Biochemist: The target is a pyridoxamine 5'-phosphate oxidase putative domain-containing protein from Methanomicrobia.

Target sequence: MNILKIPPMPREEYDQLIKEQFIARIAFKGDGNTYIAPFMYVFDGRHMYFLSTRYGKKVEYFKKSPAVSVEVEEYAPDMSRYRFVTLTGRLEEVKKADEARAARRRFLDMLSNRKISRNALAALGHHPDEPFDSILSDSGTAVWKLVDVEEIVGLKNIS

Starting binder: SFLLDENGNPDPRVLEIFRSAMTAVMVYMQEHGGEITQEELYKLFDKLVEVQGYDLTDEQIEQMRDLFFERMAQIFILIN

Co-folded model of the target and the binder:
Amino acid sequence: MNILKIPPMPREEYDQLIKEQFIARIAFKGDGNTYIAPFMYVFDGRHMYFLSTRYGKKVEYFKKSPAVSVEVEEYAPDMSRYRFVTLTGRLEEVKKADEARAARRRFLDMLSNRKISRNALAALGHHPDEPFDSILSDSGTAVWKLVDVEEIVGLKNIS
Amino acid sequence: SFLLDENGNPDPRVLEIFRSAMTAVMVYMQEHGGEITQEELYKLFDKLVEVQGYDLTDEQIEQMRDLFFERMAQIFILIN
Repeated sequence: MNILKIPPMPREEYDQLIKEQFIARIAFKGDGNTYIAPFMYVFDGRHMYFLSTRYGKKVEYFKKSPAVSVEVEEYAPDMSRYRFVTLTGRLEEVKKADEARAARRRFLDMLSNRKISRNALAALGHHPDEPFDSILSDSGTAVWKLVDVEEIVGLKNIS
Repeated sequence: SFLLDENGNPDPRVLEIFRSAMTAVMVYMQEHGGEITQEELYKLFDKLVEVQGYDLTDEQIEQMRDLFFERMAQIFILIN
């Protein structure tokens, strides 16, 4: 029996990878099933914030259980270089207006600075011609926050 | 073929399935001490396809599984 393993990433690199990326995949835990969906996120040095539509399977799974794993990654297409960080915790909808507004401001800055492609927005469930104000609106989206992080694991190839 | 279009570009579904499968493996390994067997890797991929509900033929699923396993084999270290 062959047991497969990937080398560990140094803990000091975890925050760097999370700060550098803007797409995460959230694994929602259900009744023996794991559903995975991609999200844009922002990181303020303490919390990861996610922007979600108010409908779809991801919302249904969130309503069933807030327990999630969040995965952030960077890799070369040929896998010559790769890094992965996985965080286990709980999703919470941001209800405080000032906190939600600060998170949405960070999303606006990120979208403006990174020149995110229309294809990337479509892959995240947004219409490719949708204006940023619509994507960031309180009526069309909810802000979620990762809290109660109980484990973080980082893996990378040997440098 | 399904893995590459007539211009040599991956089908967008191939990339999304690959990325989701990568996430499934990373989450599994986090929950299982950073380890996975080859048998578990194949079962995990098949479970992902079932849960996500990808609109693929059996042949397309097999091609994706083989590609995914080939790529994951490049990054794993075998432990006896």

Structural biologist: All structures here, and all verdicts on whether binding rises, falls or holds, are computed rather than measured.

Biochemist: Predict the consequence of L78F for target engagement.

Structural biologist: Probably weaker engagement. Leu78, on the binder's strand, rests against target Asn2 and Leu4; phenylalanine keeps only Leu4. Neighbouring Ile77 loses its backbone hydrogen bond to target Lys5, suggesting that the ring disturbs the pairing of the two strands.

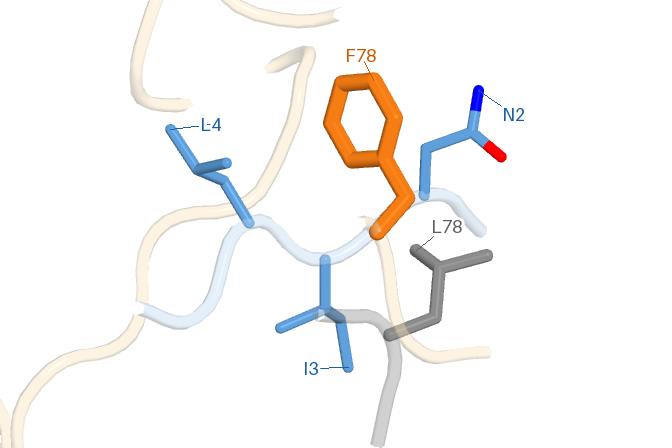
L78F beside target Asn2, Ile3 and Leu4, with the old side chain gray, the new one orange and target residues blue. Each close-up shows one of several predicted models, with close polar atoms joined by dashes; the text follows the consensus of the predictions, so the two can differ.

Biochemist: Do S20Q, T23Q, Q30R and I79Y render the binder less effective?

Structural biologist: Yes, far less effective by prediction, with no reliable bound arrangement. The incumbent's Thr23 hydrogen-bonds to target Glu71, Gln30 to Thr88, and Ile79 pairs with Ile3. Larger side chains may crowd these sites, but no single change can be blamed.

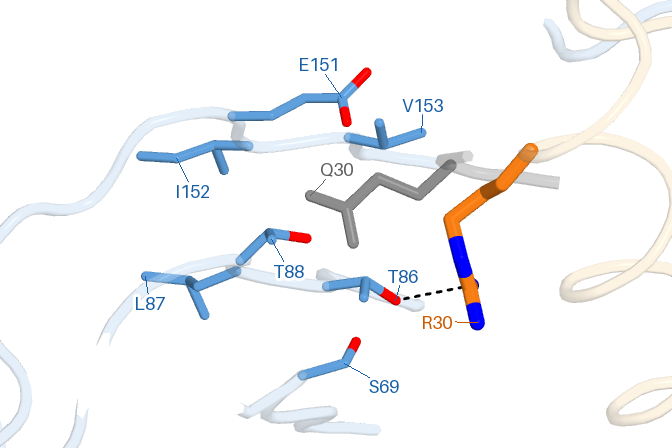
Q30R with target residues including Thr86, Thr88, Glu151 and Val153.

Biochemist: How would S20Q, K47S, Q52I and I77F change the interaction?

Structural biologist: They would be expected to weaken it greatly. On the second helix, Lys47 loses its hydrogen bond to target Asn33, and Gln52 its hold on Tyr35 and the Ile36 backbone. Gln20 settles against target Ile36 and Phe77 reaches Ile158, apparently without compensating.

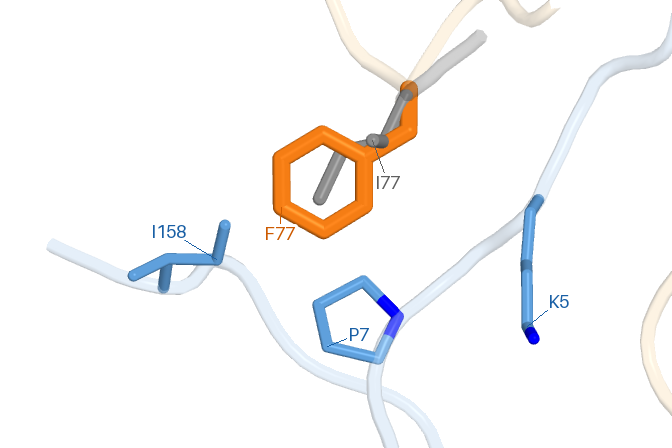
I77F with target Lys5, Pro7 and Ile158.

Biochemist: What do you predict for T23E, M26I, Q52Y and F76Y?

Structural biologist: Probably much weaker engagement, and the model cannot place the binder convincingly. Glutamate at 23 would face target Glu71, so repulsion is plausible. But the changes also replace Met26 against target Phe84, Phe76 against Leu4 and Ile6, and the hydrogen-bonding Gln52.

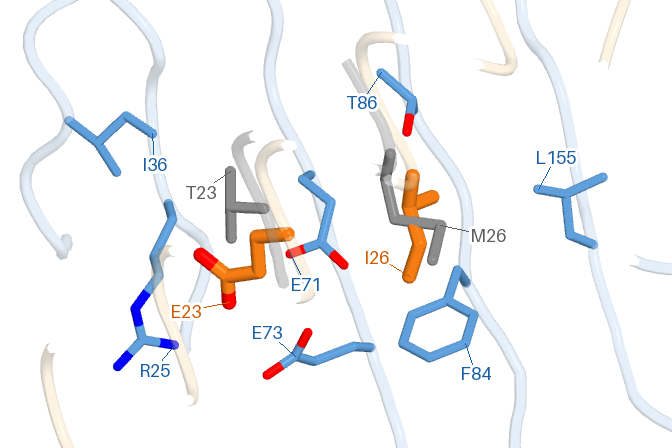
T23E and M26I laid onto the earlier design's pose, near target Arg25, Glu71 and Phe84.

Biochemist: Do G34L, I36M, V51T and F76N make the binder less effective?

Structural biologist: Yes, the prediction is weaker binding. Leu34 reaches target Leu155, Met36 preserves the pairing with Leu4, and Thr51 trades Asn33 for a backbone bond to Lys57. Asn76 hydrogen-bonds to target Tyr82 but leaves Leu4. Losing that aromatic cover may be costly, though it isn't isolated.

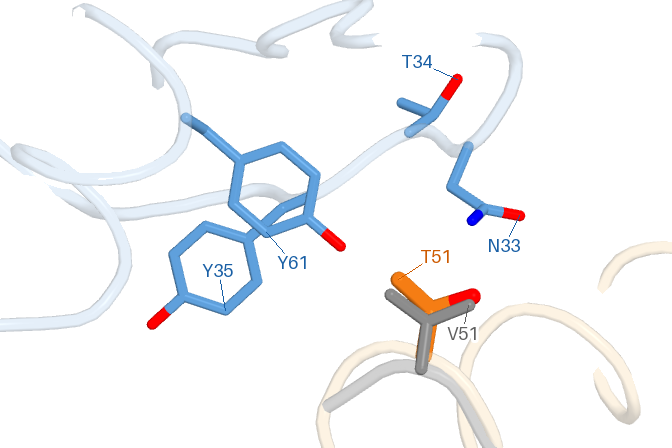
V51T with target Asn33, Thr34, Tyr35 and Tyr61.

Biochemist: How would L15F and F69W affect the interaction?

Structural biologist: They are predicted to strengthen it. Neither original residue touches the target consistently, nor does Phe15 here. The larger Trp69, on the third helix, reaches target Asn2 and Leu4, making it the likelier contributor. Binder Gly34 also gains a backbone bond to target Ile6. Both changes enter the incumbent.

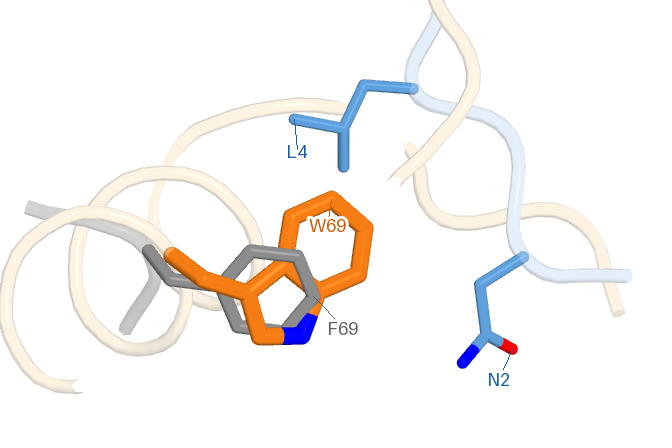
F69W with target Asn2 and Leu4.

Biochemist: Predict the consequence of K43D.

Structural biologist: Probably no change in engagement. Neither residue at this second-helix position makes lasting target contact, which may explain why reversing the charge matters little. The incumbent keeps Lys43.

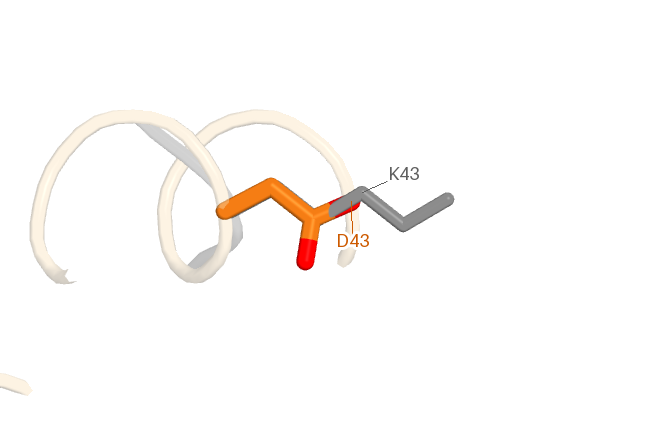
K43D, with no target residue close enough to be drawn.

Biochemist: Does I79V render the binder less effective?

Structural biologist: No, more effective in the model. Both residues pair with the target's Ile3 backbone and lie against Lys5, and both are beta-branched, which suits a strand. Elsewhere, binder Met26 and Ile75 gain target Leu155 while other contacts lapse. The local contacts don't explain the gain, but Val79 is carried forward.

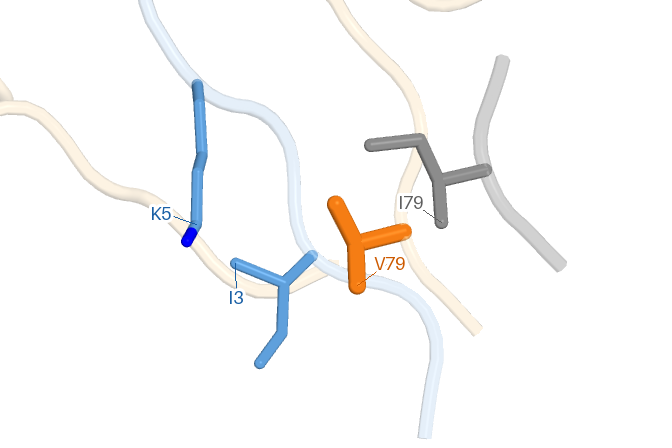
I79V with target Ile3 and Lys5.

Biochemist: How would R19L and M22N change the interaction?

Structural biologist: They would likely weaken it. On the first helix, Leu19 still touches target Arg25 but gives up the salt bridge to Glu73. Asn22 stays against target Phe84 and adds hydrogen bonds to Glu73 and Tyr75, yet offers less hydrophobic surface than methionine. Either change could be responsible.

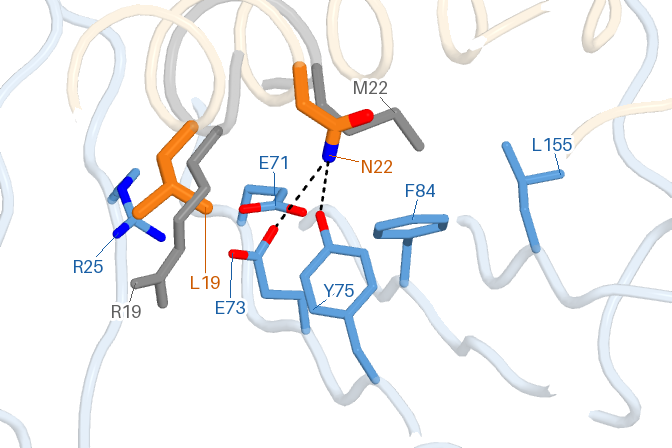
R19L and M22N near target Arg25, Glu73, Tyr75 and Phe84.

Biochemist: What is the forecast for Q52E and I75Y?

Structural biologist: Probably far weaker engagement, with no dependable model of the complex. Glutamate lacks the amide donor that Gln52 presumably offers the target's Ile36 backbone. Tyrosine may also be too large where Ile75 nestles among target Met79, Tyr82 and Leu155.

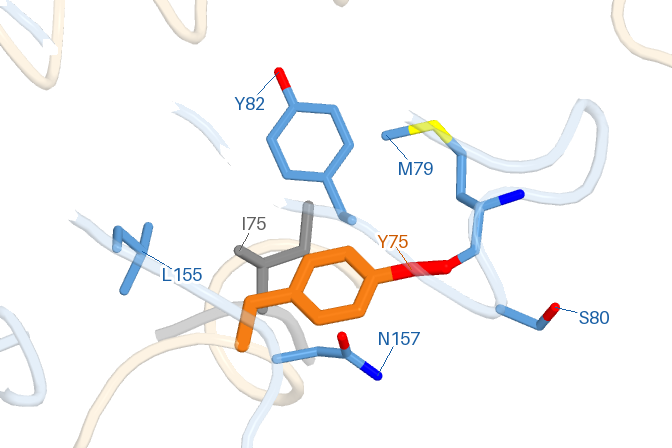
I75Y with target residues including Met79, Tyr82 and Leu155.

Biochemist: Do S20T, T23V, G34Y and N80R make the binder less effective?

Structural biologist: No, they are predicted to make it more effective. Thr20 sits against target Ile36, which serine only grazes. Val23 keeps threonine's shape and its contacts with target Arg25, Ile36 and Glu71, without the hydrogen bond. Tyr34 replaces glycine's backbone bond to target Ile6 with packing there and a hydrogen bond to Glu151. Arg80 bonds to target Asn2, and binder Glu16 gains a salt bridge to Arg25. All four changes join the incumbent and share the credit.

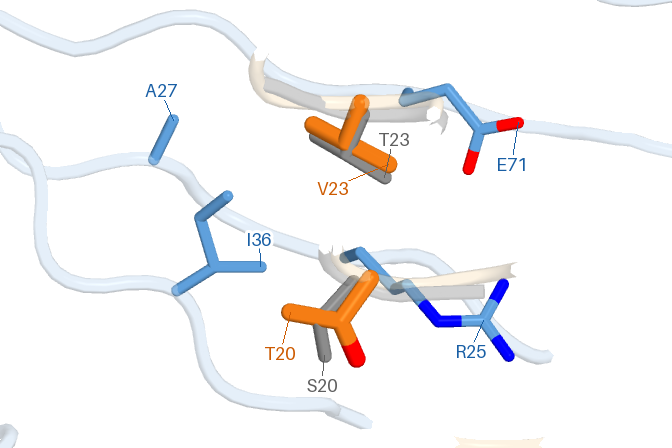
T23V and S20T with target Arg25, Ala27, Ile36 and Glu71.

Biochemist: How would F15Q, Q30S, E35L and F76D alter the interaction?

Structural biologist: The model says they would weaken it sharply. Gln15 gives up the incumbent's contact with target Tyr75, and Ser30 no longer reaches Thr86 or Thr88, although Leu35 adds Lys5. Asp76 abandons target Leu4, Lys5, Ile6 and Leu155; that largely hydrophobic patch probably suits a carboxylate poorly.

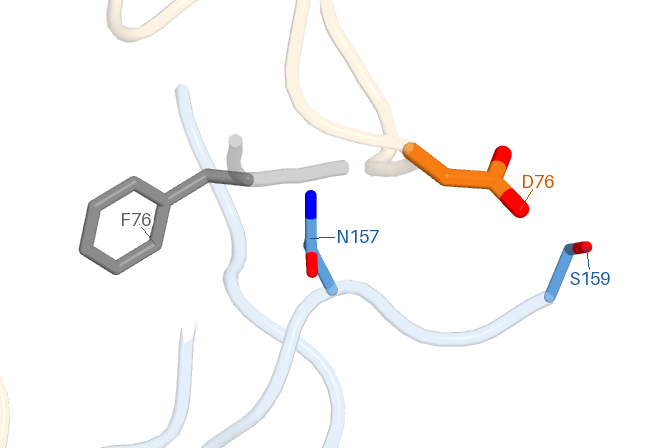
F76D near target Asn157 and Ser159, with the old binder laid onto the new pose.

Biochemist: Predict the consequence of R19W.

Structural biologist: Probably weaker engagement. Tryptophan spreads across target Arg25, Glu73, Tyr75, Met79, Tyr82 and Phe84, but forfeits the salt bridge. Covering Glu73 without a polar partner may cost more than the packing returns.

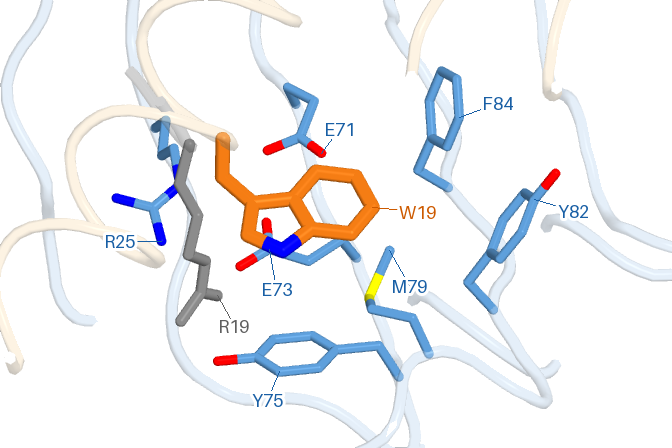
R19W with target residues including Arg25, Glu73, Tyr75 and Phe84.

Biochemist: Does R19Q render the binder less effective?

Structural biologist: No, it is computed to be about equally effective. Glutamine hydrogen-bonds to target Glu73 and removes the positive charge beside Arg25. Taken with the leucine and tryptophan variants, this suggests Glu73 needs a polar partner, charged or not. Arg19 stays.

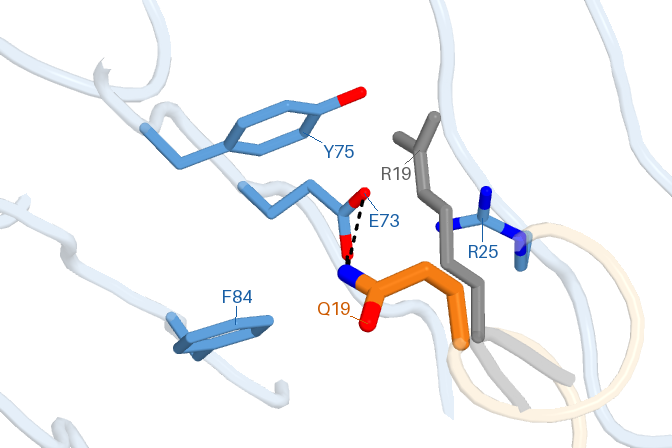
R19Q with target Arg25, Glu73, Tyr75 and Phe84.

Biochemist: How would Q30E and W69F change the interaction?

Structural biologist: They would be expected to weaken it. Glu30 keeps the bond to target Thr88 and gains a salt bridge to Lys29, but lies near negatively charged Glu151 and leaves Thr86 and Val153. Phe69 loses target Asn2 and only brushes Leu4. Repulsion and lost packing could both contribute.

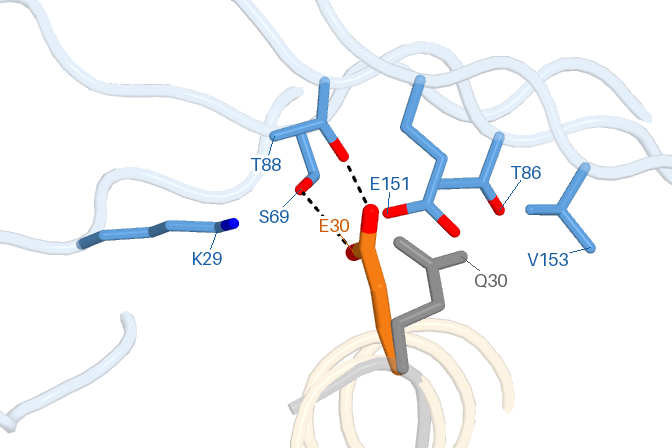
Q30E with target residues including Lys29, Thr88 and Glu151.

Biochemist: And your prediction for F15L with R80F?

Structural biologist: Probably little change in engagement. Leu15 loses target Tyr75, and Phe80 loses the hydrogen bond to Asn2, so both contacts look dispensable. The incumbent stands.

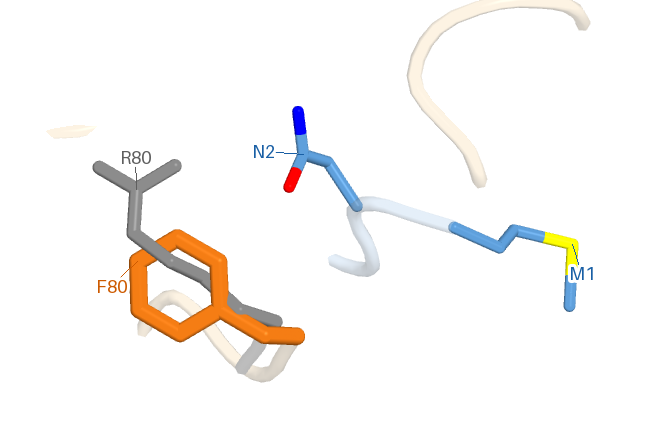
R80F with target Met1 and Asn2.

Biochemist: Which design comes out best overall?

Structural biologist: The one carrying L15F, S20T, T23V, G34Y, F69W, I79V and N80R. It is predicted to bind far better than the start, with a confidently modelled interface.

Final binder: SFLLDENGNPDPRVFEIFRTAMVAVMVYMQEHGYEITQEELYKLFDKLVEVQGYDLTDEQIEQMRDLFWERMAQIFILVR

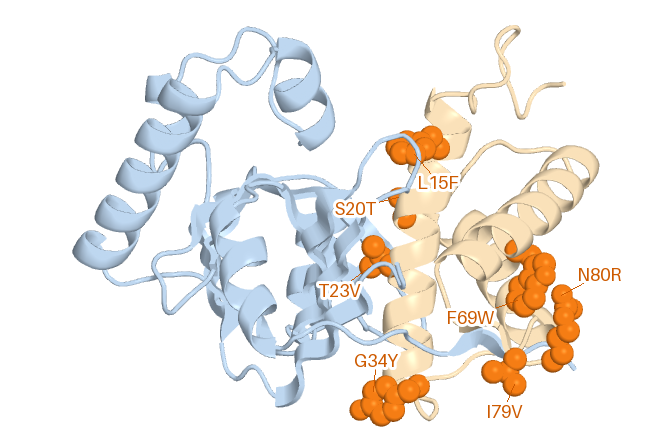
The final complex, with the target pale blue, the binder pale orange and side chains that differ from the start as orange spheres.

Biochemist: What does this target want from a binder?

Structural biologist: The predictions favor gripping its N-terminal strand through backbone bonds from binder positions 36, 77 and 79, with leucine at 78 and valine at 79. They favor hydrophobic cover around it: Phe76 over target Leu4 and Ile6, Trp69 beside Leu4, and Ile75 against Tyr82 and Leu155.

Along the first helix, they favor compact residues at 20 and 23, methionines at 22 and 26, a hydrogen-bond donor at 19 for target Glu73, and neutral glutamine at 30 for Thr88. Beyond it, Tyr34 suits target Glu151, while Lys47 and Gln52 hold the region from target Asn33 to Ile36. Positions 15, 43 and 80 appear more forgiving.

The predictions disfavor bulky aromatics at 19 and 78. Less certainly, since those changes came in groups, they argue against tyrosine at 75, small polar residues at 76, and acids at 23, 30 or 52.